Fitting a nanobody to a SWIB domain surface

The site on this SWIB domain-containing protein from Verrucomicrobiota posed a problem of mixed chemistry. Its helices presented aromatic rings and a methionine among threonines and basic side chains, with largely polar loops alongside. A binder had to cover the greasy groups while leaving the polar ones either in water or paired with suitable partners.

Target sequence: MGEESSQTKTKRQPSAAFSKPVQPDEKLAAIIGHEPLPRTEITRKLWEYIRSHNLQDPAQKTFIKADDKLKEVFDGRDRVNMFEMTKLVFNHVSK

Starting nanobody sequence: QVQLQESGGGLVQAGGSLRLSCAASGNIISTYNMGWYRQAPGKEREFVAAILSDGSTDYADSVKGRFTISRDNAKNTVYLQMNSLKPEDTAVYYCASFDLLYWGQGTQVTVSS

A model of the two together, with the target as the first chain:
Amino acid sequence: MGEESSQTKTKRQPSAAFSKPVQPDEKLAAIIGHEPLPRTEITRKLWEYIRSHNLQDPAQKTFIKADDKLKEVFDGRDRVNMFEMTKLVFNHVSK
Amino acid sequence: QVQLQESGGGLVQAGGSLRLSCAASGNIISTYNMGWYRQAPGKEREFVAAILSDGSTDYADSVKGRFTISRDNAKNTVYLQMNSLKPEDTAVYYCASFDLLYWGQGTQVTVSS
Repeated sequence: MGEESSQTKTKRQPSAAFSKPVQPDEKLAAIIGHEPLPRTEITRKLWEYIRSHNLQDPAQKTFIKADDKLKEVFDGRDRVNMFEMTKLVFNHVSK
Repeated sequence: QVQLQESGGGLVQAGGSLRLSCAASGNIISTYNMGWYRQAPGKEREFVAAILSDGSTDYADSVKGRFTISRDNAKNTVYLQMNSLKPEDTAVYYCASFDLLYWGQGTQVTVSS
């Protein structure tokens, strides 16, 4: 048991993990660049890309339609909701 | 450091209303897509509502027409107005940043028949 006594679930307070730079793999780097970045910056750059390329589904804006580059990050999926997108994106980084 | 704090839960009779609040540290409310999940005992967490950084919203089918998500950027707070509550809405409600897969500790909503 660590000194962080307030958490009993698998979801501990993640503030330290948020601030550590992580390395995009080649698929994610094609969108946001190769620089190691905190997750907050990865998400910000990803959403800049999504908005500038009009990748939100106009009928349901919580869904993202993949272009060719983003499809590689989505492991071949053409359309994912934004919750799935964030999980998929964070599978394409390493510490 | 990001922190999310939910409030406004409680016990309410069926047909009643509650308003949940989610206060955030920093400017994450205006920057990120925010929303609410809920988890009832013995069930998986489920999506409830989202408000995107551009102001557009989306809802689970089970709450459409009854729940309204909104945001006050000046107060760095997201709200969930819950009307026409049903016993099936009983759950712990979590405020979330969908972009960062980060959520608060939750607030209990209990709807009695």

All the complexes were modelled, and the outcomes were predicted from those models rather than measured. Numbering runs sequentially along each chain and follows no antibody scheme.

In the starting model, the binder's CDR3 lay against target P14, F18, T40, M82, F83, T86 and K87 and made backbone hydrogen bonds to target T43 and T86. CDR2 met target R51, M82 and the loop from Q60 to T62. Binder N33 in CDR1 also touched target M82, and framework Y37 touched target F83. Each variant was made from the incumbent, the best design up to that point, and its substitutions were carried forward only if it ranked better.

1. L100->W/Y102->F gave a poorer predicted binder than the starting design. In CDR3, L100 had rested against target F18 and T40, and Y102 against target P14 and F18. The variant could not be placed reliably on the target, so there were no new contacts to interpret, and the effect of the bulky indole could not be separated from that of the missing hydroxyl.

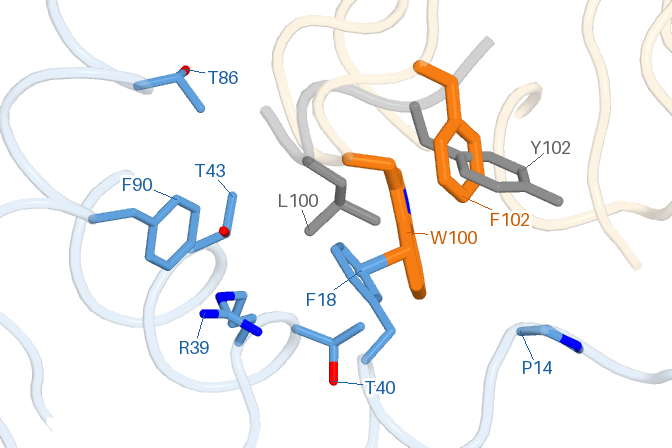
L100->W/Y102->F is shown with the old side chains in gray, the new in orange, and target residues including P14, F18 and T40 in blue. Here and below, any dashes link polar atoms that lie close in one sampled model; a bond that most other predictions lack is treated as absent in the text.

2. L100->R ranked about level with the incumbent and was not kept. The arginine lay against target R44 instead of F18 and T40. As the binder moved, its L101 reached target T43 and its W103 reached target F18, while D99 lost its backbone hydrogen bond to target T43. These gains and losses may have roughly cancelled.

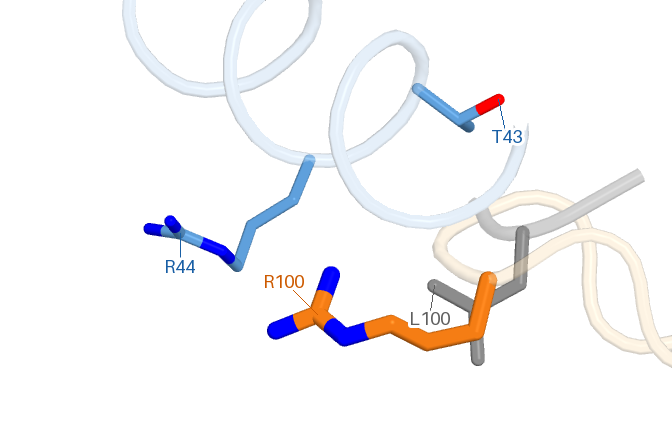
L100->R is shown near target T43 and R44, with the old binder superimposed on the new pose.

3. With D58->N/D99->G, the modelled interaction got weaker. D58 in CDR2 had hydrogen-bonded to target Q60 and T62, and D99 in CDR3 had made a backbone hydrogen bond to target T43. The pair removed two negative charges and probably loosened CDR3, but no trustworthy arrangement emerged to show which mattered.

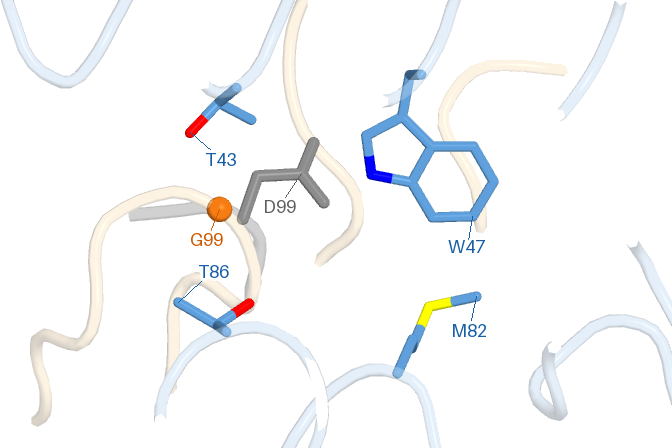
D99->G is shown with target T43, W47, M82 and T86.

4. L52->F/S53->A was predicted to stabilize the complex, and this CDR2 variant became the incumbent. L52 had touched target K61 and M82; the phenylalanine kept both and extended to W47 and T62. The alanine gave up the serine's hydrogen bond to target R51. In the adjusted pose, binder D58 exchanged its bond to target T62 for one to the K61 backbone. The broader reach of the ring seemed the likelier source of the gain, although it was not tested alone.

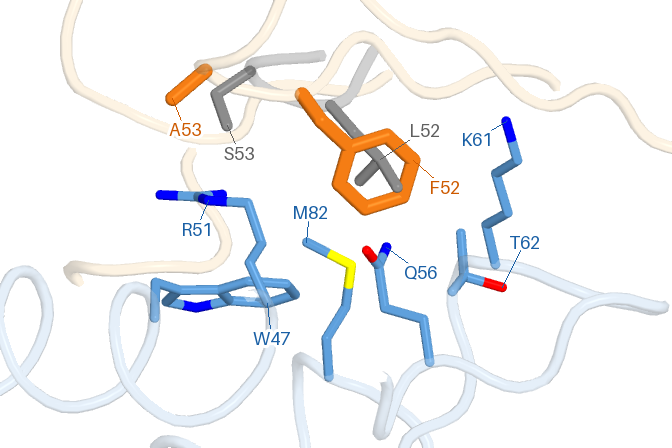
L52->F/S53->A is shown with target W47, R51, K61, T62 and M82.

5. F98->Y was expected to be a stronger binder and was carried forward. This CDR3 residue kept the same partners, lying against target M82 and F83 with a backbone hydrogen bond to T86. The binder settled differently, bringing its Y37 and A96 onto target F83 and losing a hydrogen bond from D99 to target W47. The new hydroxyl had no evident partner, so the benefit may have come from better enclosure of target F83.

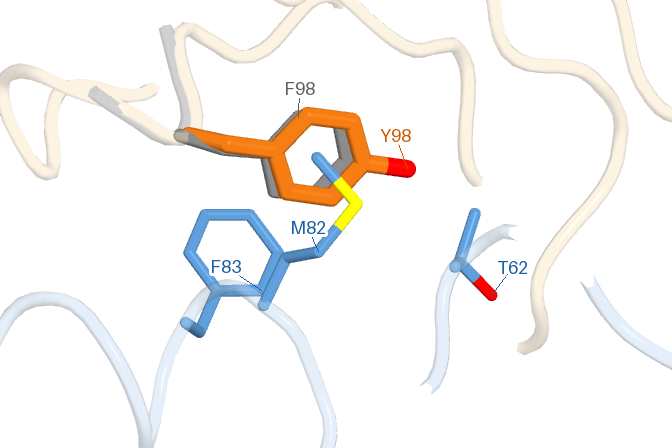
F98->Y is shown beside target T62, M82 and F83.

6. Y98->N/L101->N ranked far worse than the incumbent. Binder N98 retained target M82 and the backbone bond to T86 but no longer reached F83. L101 had covered target F83, T86 and K87, whereas N101 found no lasting partner. Both short amides thus withdrew nonpolar surface from the same target ring, a plausible cause of the loss.

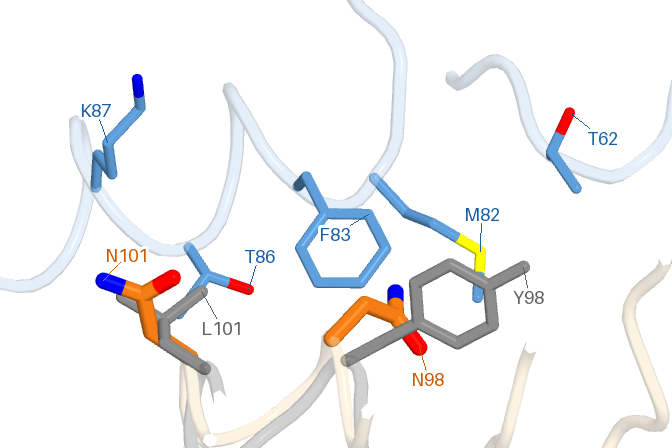
Y98->N/L101->N is shown with target M82, F83, T86 and K87.

7. A50->K/D99->N was predicted to destabilize the complex severely. A50 in CDR2 had only grazed target T62, and D99 had sat against target T43. A long, charged lysine may have been hard to accommodate in place of a methyl group, but the variant's placement was too uncertain to assign blame to either substitution.

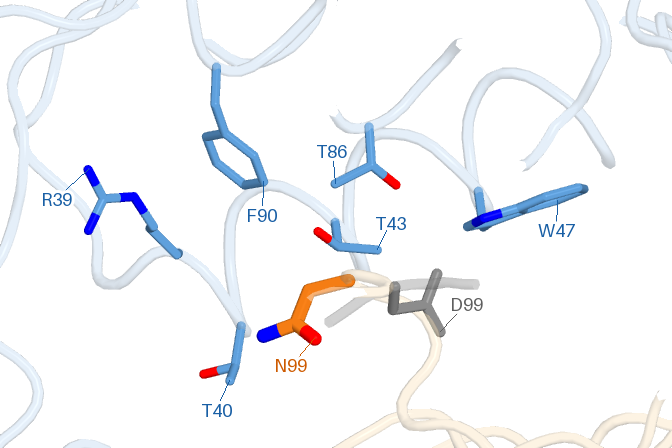
D99->N is shown with target T40, T43, W47 and T86.

8. D58->S/L101->M made a much poorer predicted binder. The serine lost the aspartate's hydrogen bond to the backbone of target K61 and merely brushed that loop. The methionine kept target T86 but left F83 and K87 for F18 and F90, and binder N33 came off target M82 as the complex rearranged. Either the loosened CDR2 or the redirected CDR3 could have been responsible.

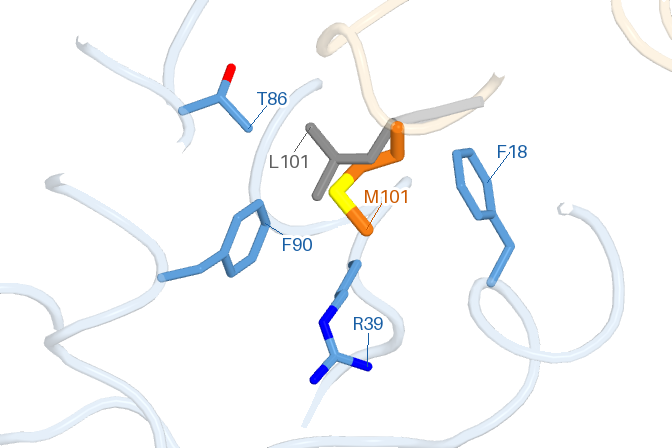
L101->M is shown near target F18, T86 and F90, with the old binder overlaid on the new pose.

9. N33->P weakened the modelled interaction greatly. The CDR1 asparagine had lain against target W47 and M82, and with proline there was no dependable model of the complex. Proline removes a backbone NH and restricts the chain's geometry, so it may have distorted the base of the loop as well as removing a useful side chain.

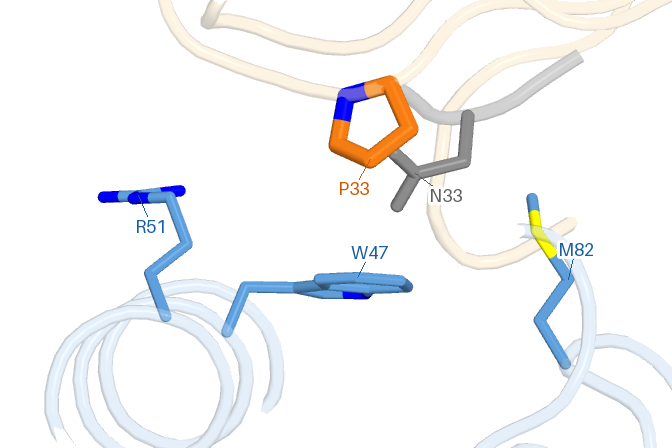
N33->P is shown beside target W47, R51 and M82.

10. N33->W/D99->W was expected to be a far weaker binder. W33 kept target M82 but lost W47. W99 spread from target T43 onto W47, I50 and M85, yet in the altered pose binder Y98 left target M82 and F83, and A96 also left that phenylalanine. The new packing apparently came at the expense of more valuable contacts.

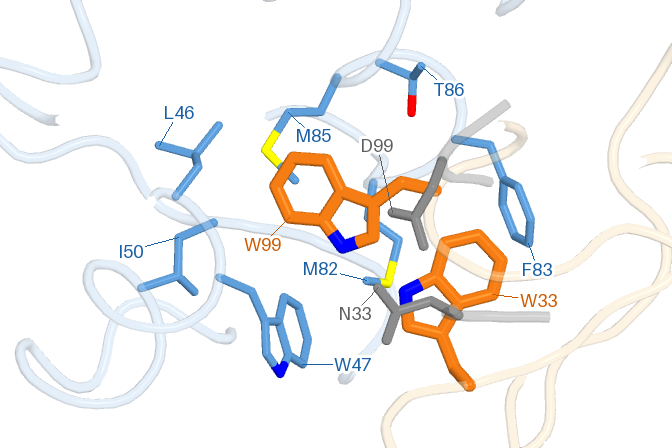
N33->W/D99->W is shown with target W47, I50, M82, F83 and M85.

11. F52->I/A96->V ranked much worse. Where F52 had spanned target W47, K61, T62 and M82, the isoleucine reached only M82. V96 in CDR3 still touched target F83, as the alanine had. This suggested that a branched aliphatic group could not replace the flat ring at position 52, though the valine's extra bulk may also have contributed.

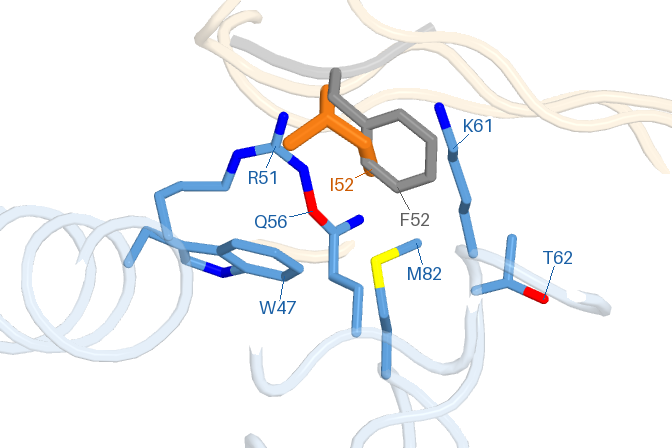
F52->I is shown among target W47, K61, T62 and M82.

12. For Y98->Q/D99->F, the prediction was a strongly destabilized complex. Q98 kept the backbone bond to target T86 but turned from M82 and F83 to T43 and W47, while F99 moved to target F18, T40 and F90. Binder L101 also lost target F83. An aromatic ring at position 99 did not appear to make up for the one removed next door.

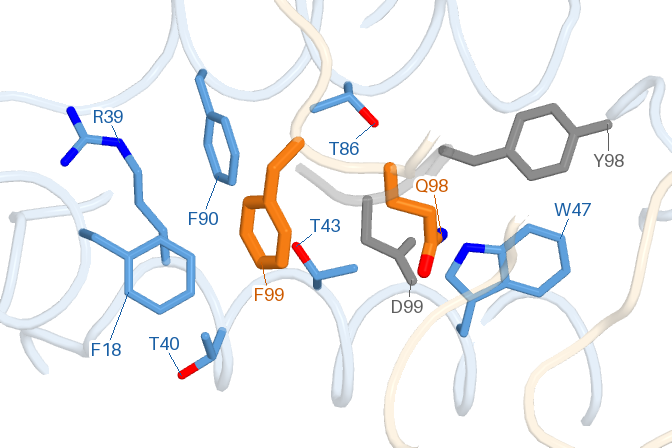
Y98->Q/D99->F is shown with target F18, T40, T43, W47 and F90.

13. F52->H/Y98->H was a far poorer predicted binder. H52 held target K61, T62 and M82 but lost W47, and H98 stayed on target M82 and F83 without the backbone bond to T86. Binder D54 left target R51 and formed a salt bridge with K61. The smaller, more polar imidazoles were probably a poor match for this hydrophobic patch.

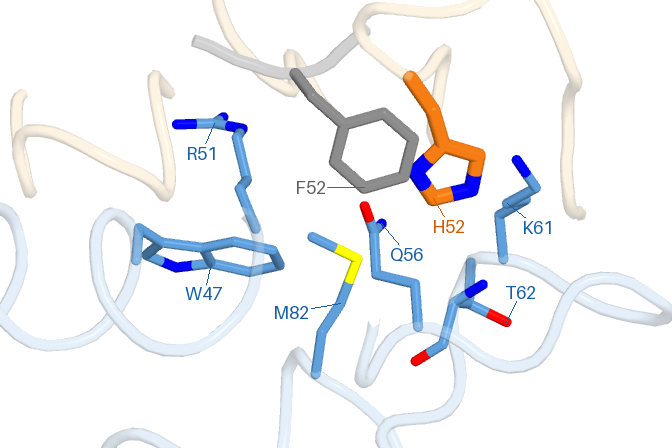
F52->H is shown among target W47, K61, T62 and M82.

14. With N33->V/D99->Y, the modelled interaction became much weaker. V33 preserved the contacts with target W47 and M82, and Y99 kept target T43 while adding a backbone bond to it and a contact with T40. These local changes did not explain the result. The cost may have lain elsewhere, since the repositioned binder lost packing between D54 and target R51, D58 and target K61, and Y32 and target T40.

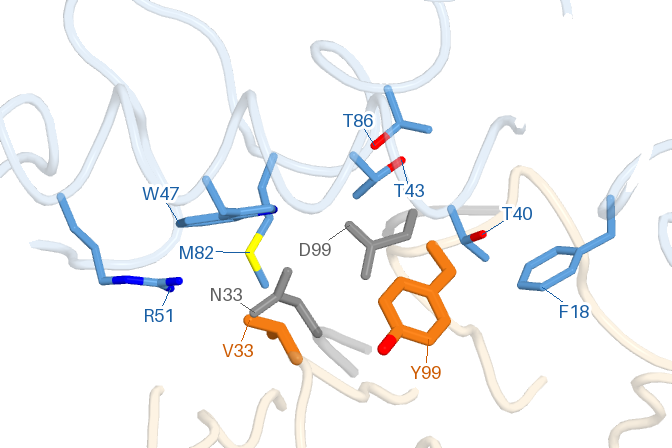
N33->V/D99->Y is shown with target T40, T43, W47 and M82.

15. Y98->W ranked worse than the incumbent. The indole still covered target M82 and F83, but the backbone hydrogen bond to T86 disappeared, and binder D54 and D58 lost their packing against target R51 and K61, respectively. The larger ring seemed to fit only by displacing the binder from its previous seat.

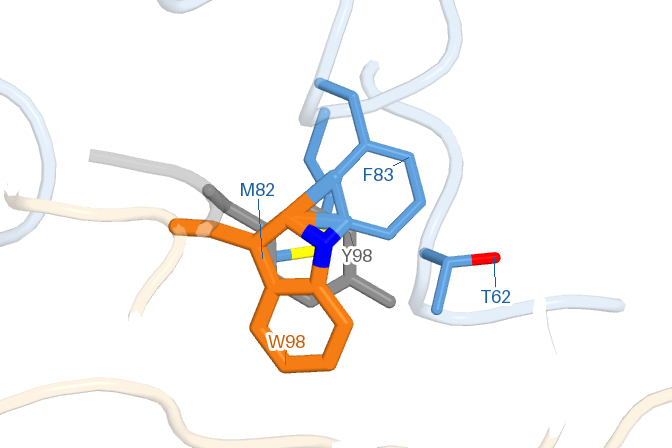
Y98->W is shown beside target T62, M82 and F83.

16. T31->I/A53->S gave a better predicted binder and became the incumbent. In CDR1, T31 had scarcely reached target R44, and I31 made no persistent contact. Returning serine to position 53 restored the hydrogen bond to target R51, now with F52 in place. That bond was the most direct explanation, although an indirect contribution from the isoleucine could not be excluded.

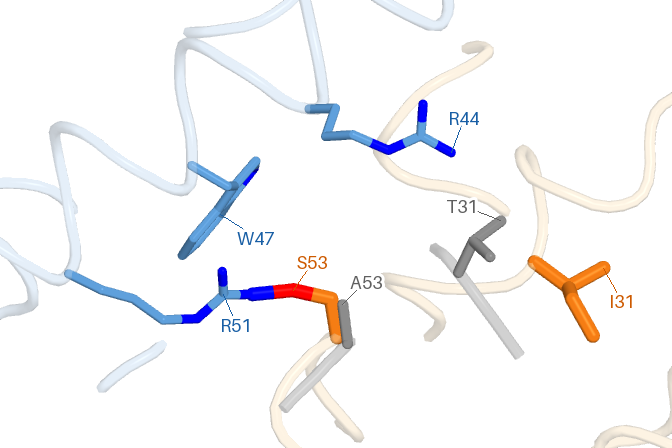
T31->I/A53->S is shown with target R44, W47 and R51.

17. S97->Y/Y98->S was predicted to destabilize the complex greatly. The swap moved the tyrosine one place back in CDR3, where S97 had only skimmed target F83 and the ring found no stable partner. S98 was left in marginal contact with target M82 and T86. Neighbouring side chains in an extended segment tend to point opposite ways, which may explain why the ring could not be moved.

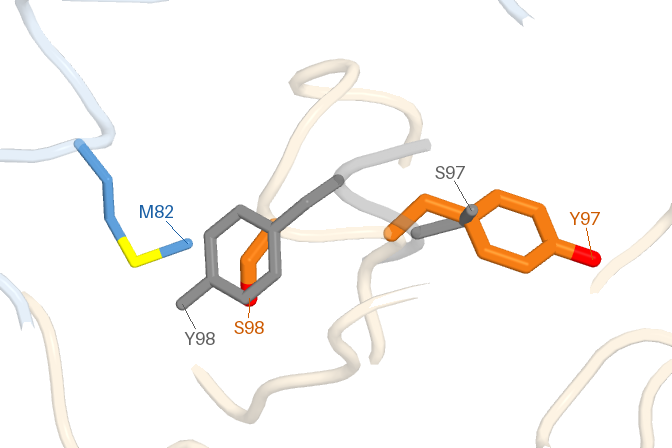
S97->Y/Y98->S is shown near target M82, with the old binder superimposed on the new pose.

18. D99->F/L100->P was expected to be a much weaker binder. F99 went beyond the aspartate's contact with target T43 to reach L46, W47, M85, T86, V89 and F90. However, P100 lost the leucine's hold on target F18, binder N33 and A96 left target M82 and F83, and the salt bridge from D54 to target R51 broke. Extensive burial of one ring apparently could not offset those losses, or any strain from the proline.

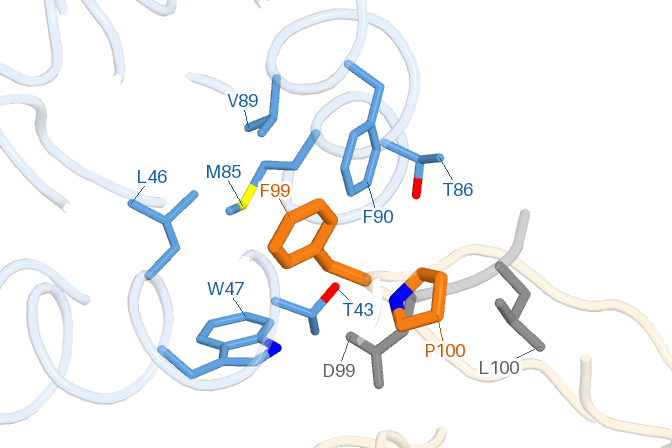
D99->F/L100->P is shown with target T43, L46, W47, M85, T86, V89 and F90.

The best design overall was variant 16, which differed from the start by T31->I/L52->F/F98->Y, position 53 having returned to serine. It ranked far better than the starting nanobody, and its interface was predicted with confidence.

Final sequence: QVQLQESGGGLVQAGGSLRLSCAASGNIISIYNMGWYRQAPGKEREFVAAIFSDGSTDYADSVKGRFTISRDNAKNTVYLQMNSLKPEDTAVYYCASYDLLYWGQGTQVTVSS

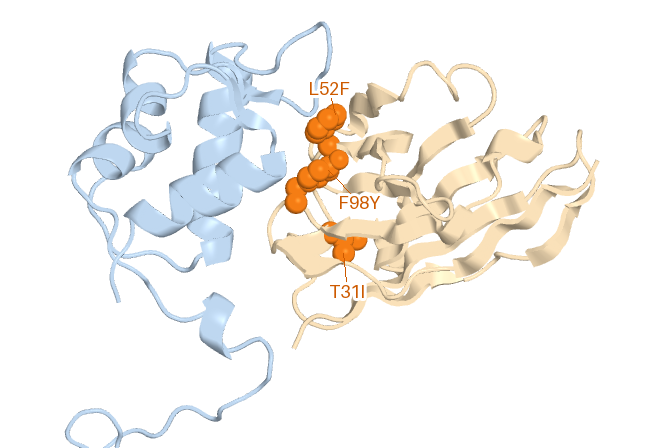
The whole final complex is shown with the target in pale blue, the binder in pale orange, and the side chains that differ from the start as orange spheres.

The predictions favored a binder that covered target W47, M82 and F83 with well-sized aromatic rings. Phenylalanine at binder position 52 bridged target W47, M82 and the K61 and T62 loop. Tyrosine at 98 covered target M82 and F83 while keeping the backbone bond to T86, and it outperformed phenylalanine and tryptophan in single substitutions. Binder Y37, A96, L101 and W103 completed the enclosure of target F83, with N33 against target W47 and M82. At the polar edge, the preferred design paired S53 and acidic D54 with target R51, and D58 with the backbone of target K61. Position 100 accepted either leucine or arginine.

The predictions disfavored proline at binder position 33, and variants that put smaller or markedly more polar side chains at 52, 98 or 101. Every variant that replaced D99 also fared worse, even with large aromatics that gained contacts, although each carried a second substitution. Added packing was generally a poor trade when it drew the binder off target M82 and F83 or loosened CDR2 from target R51 and K61.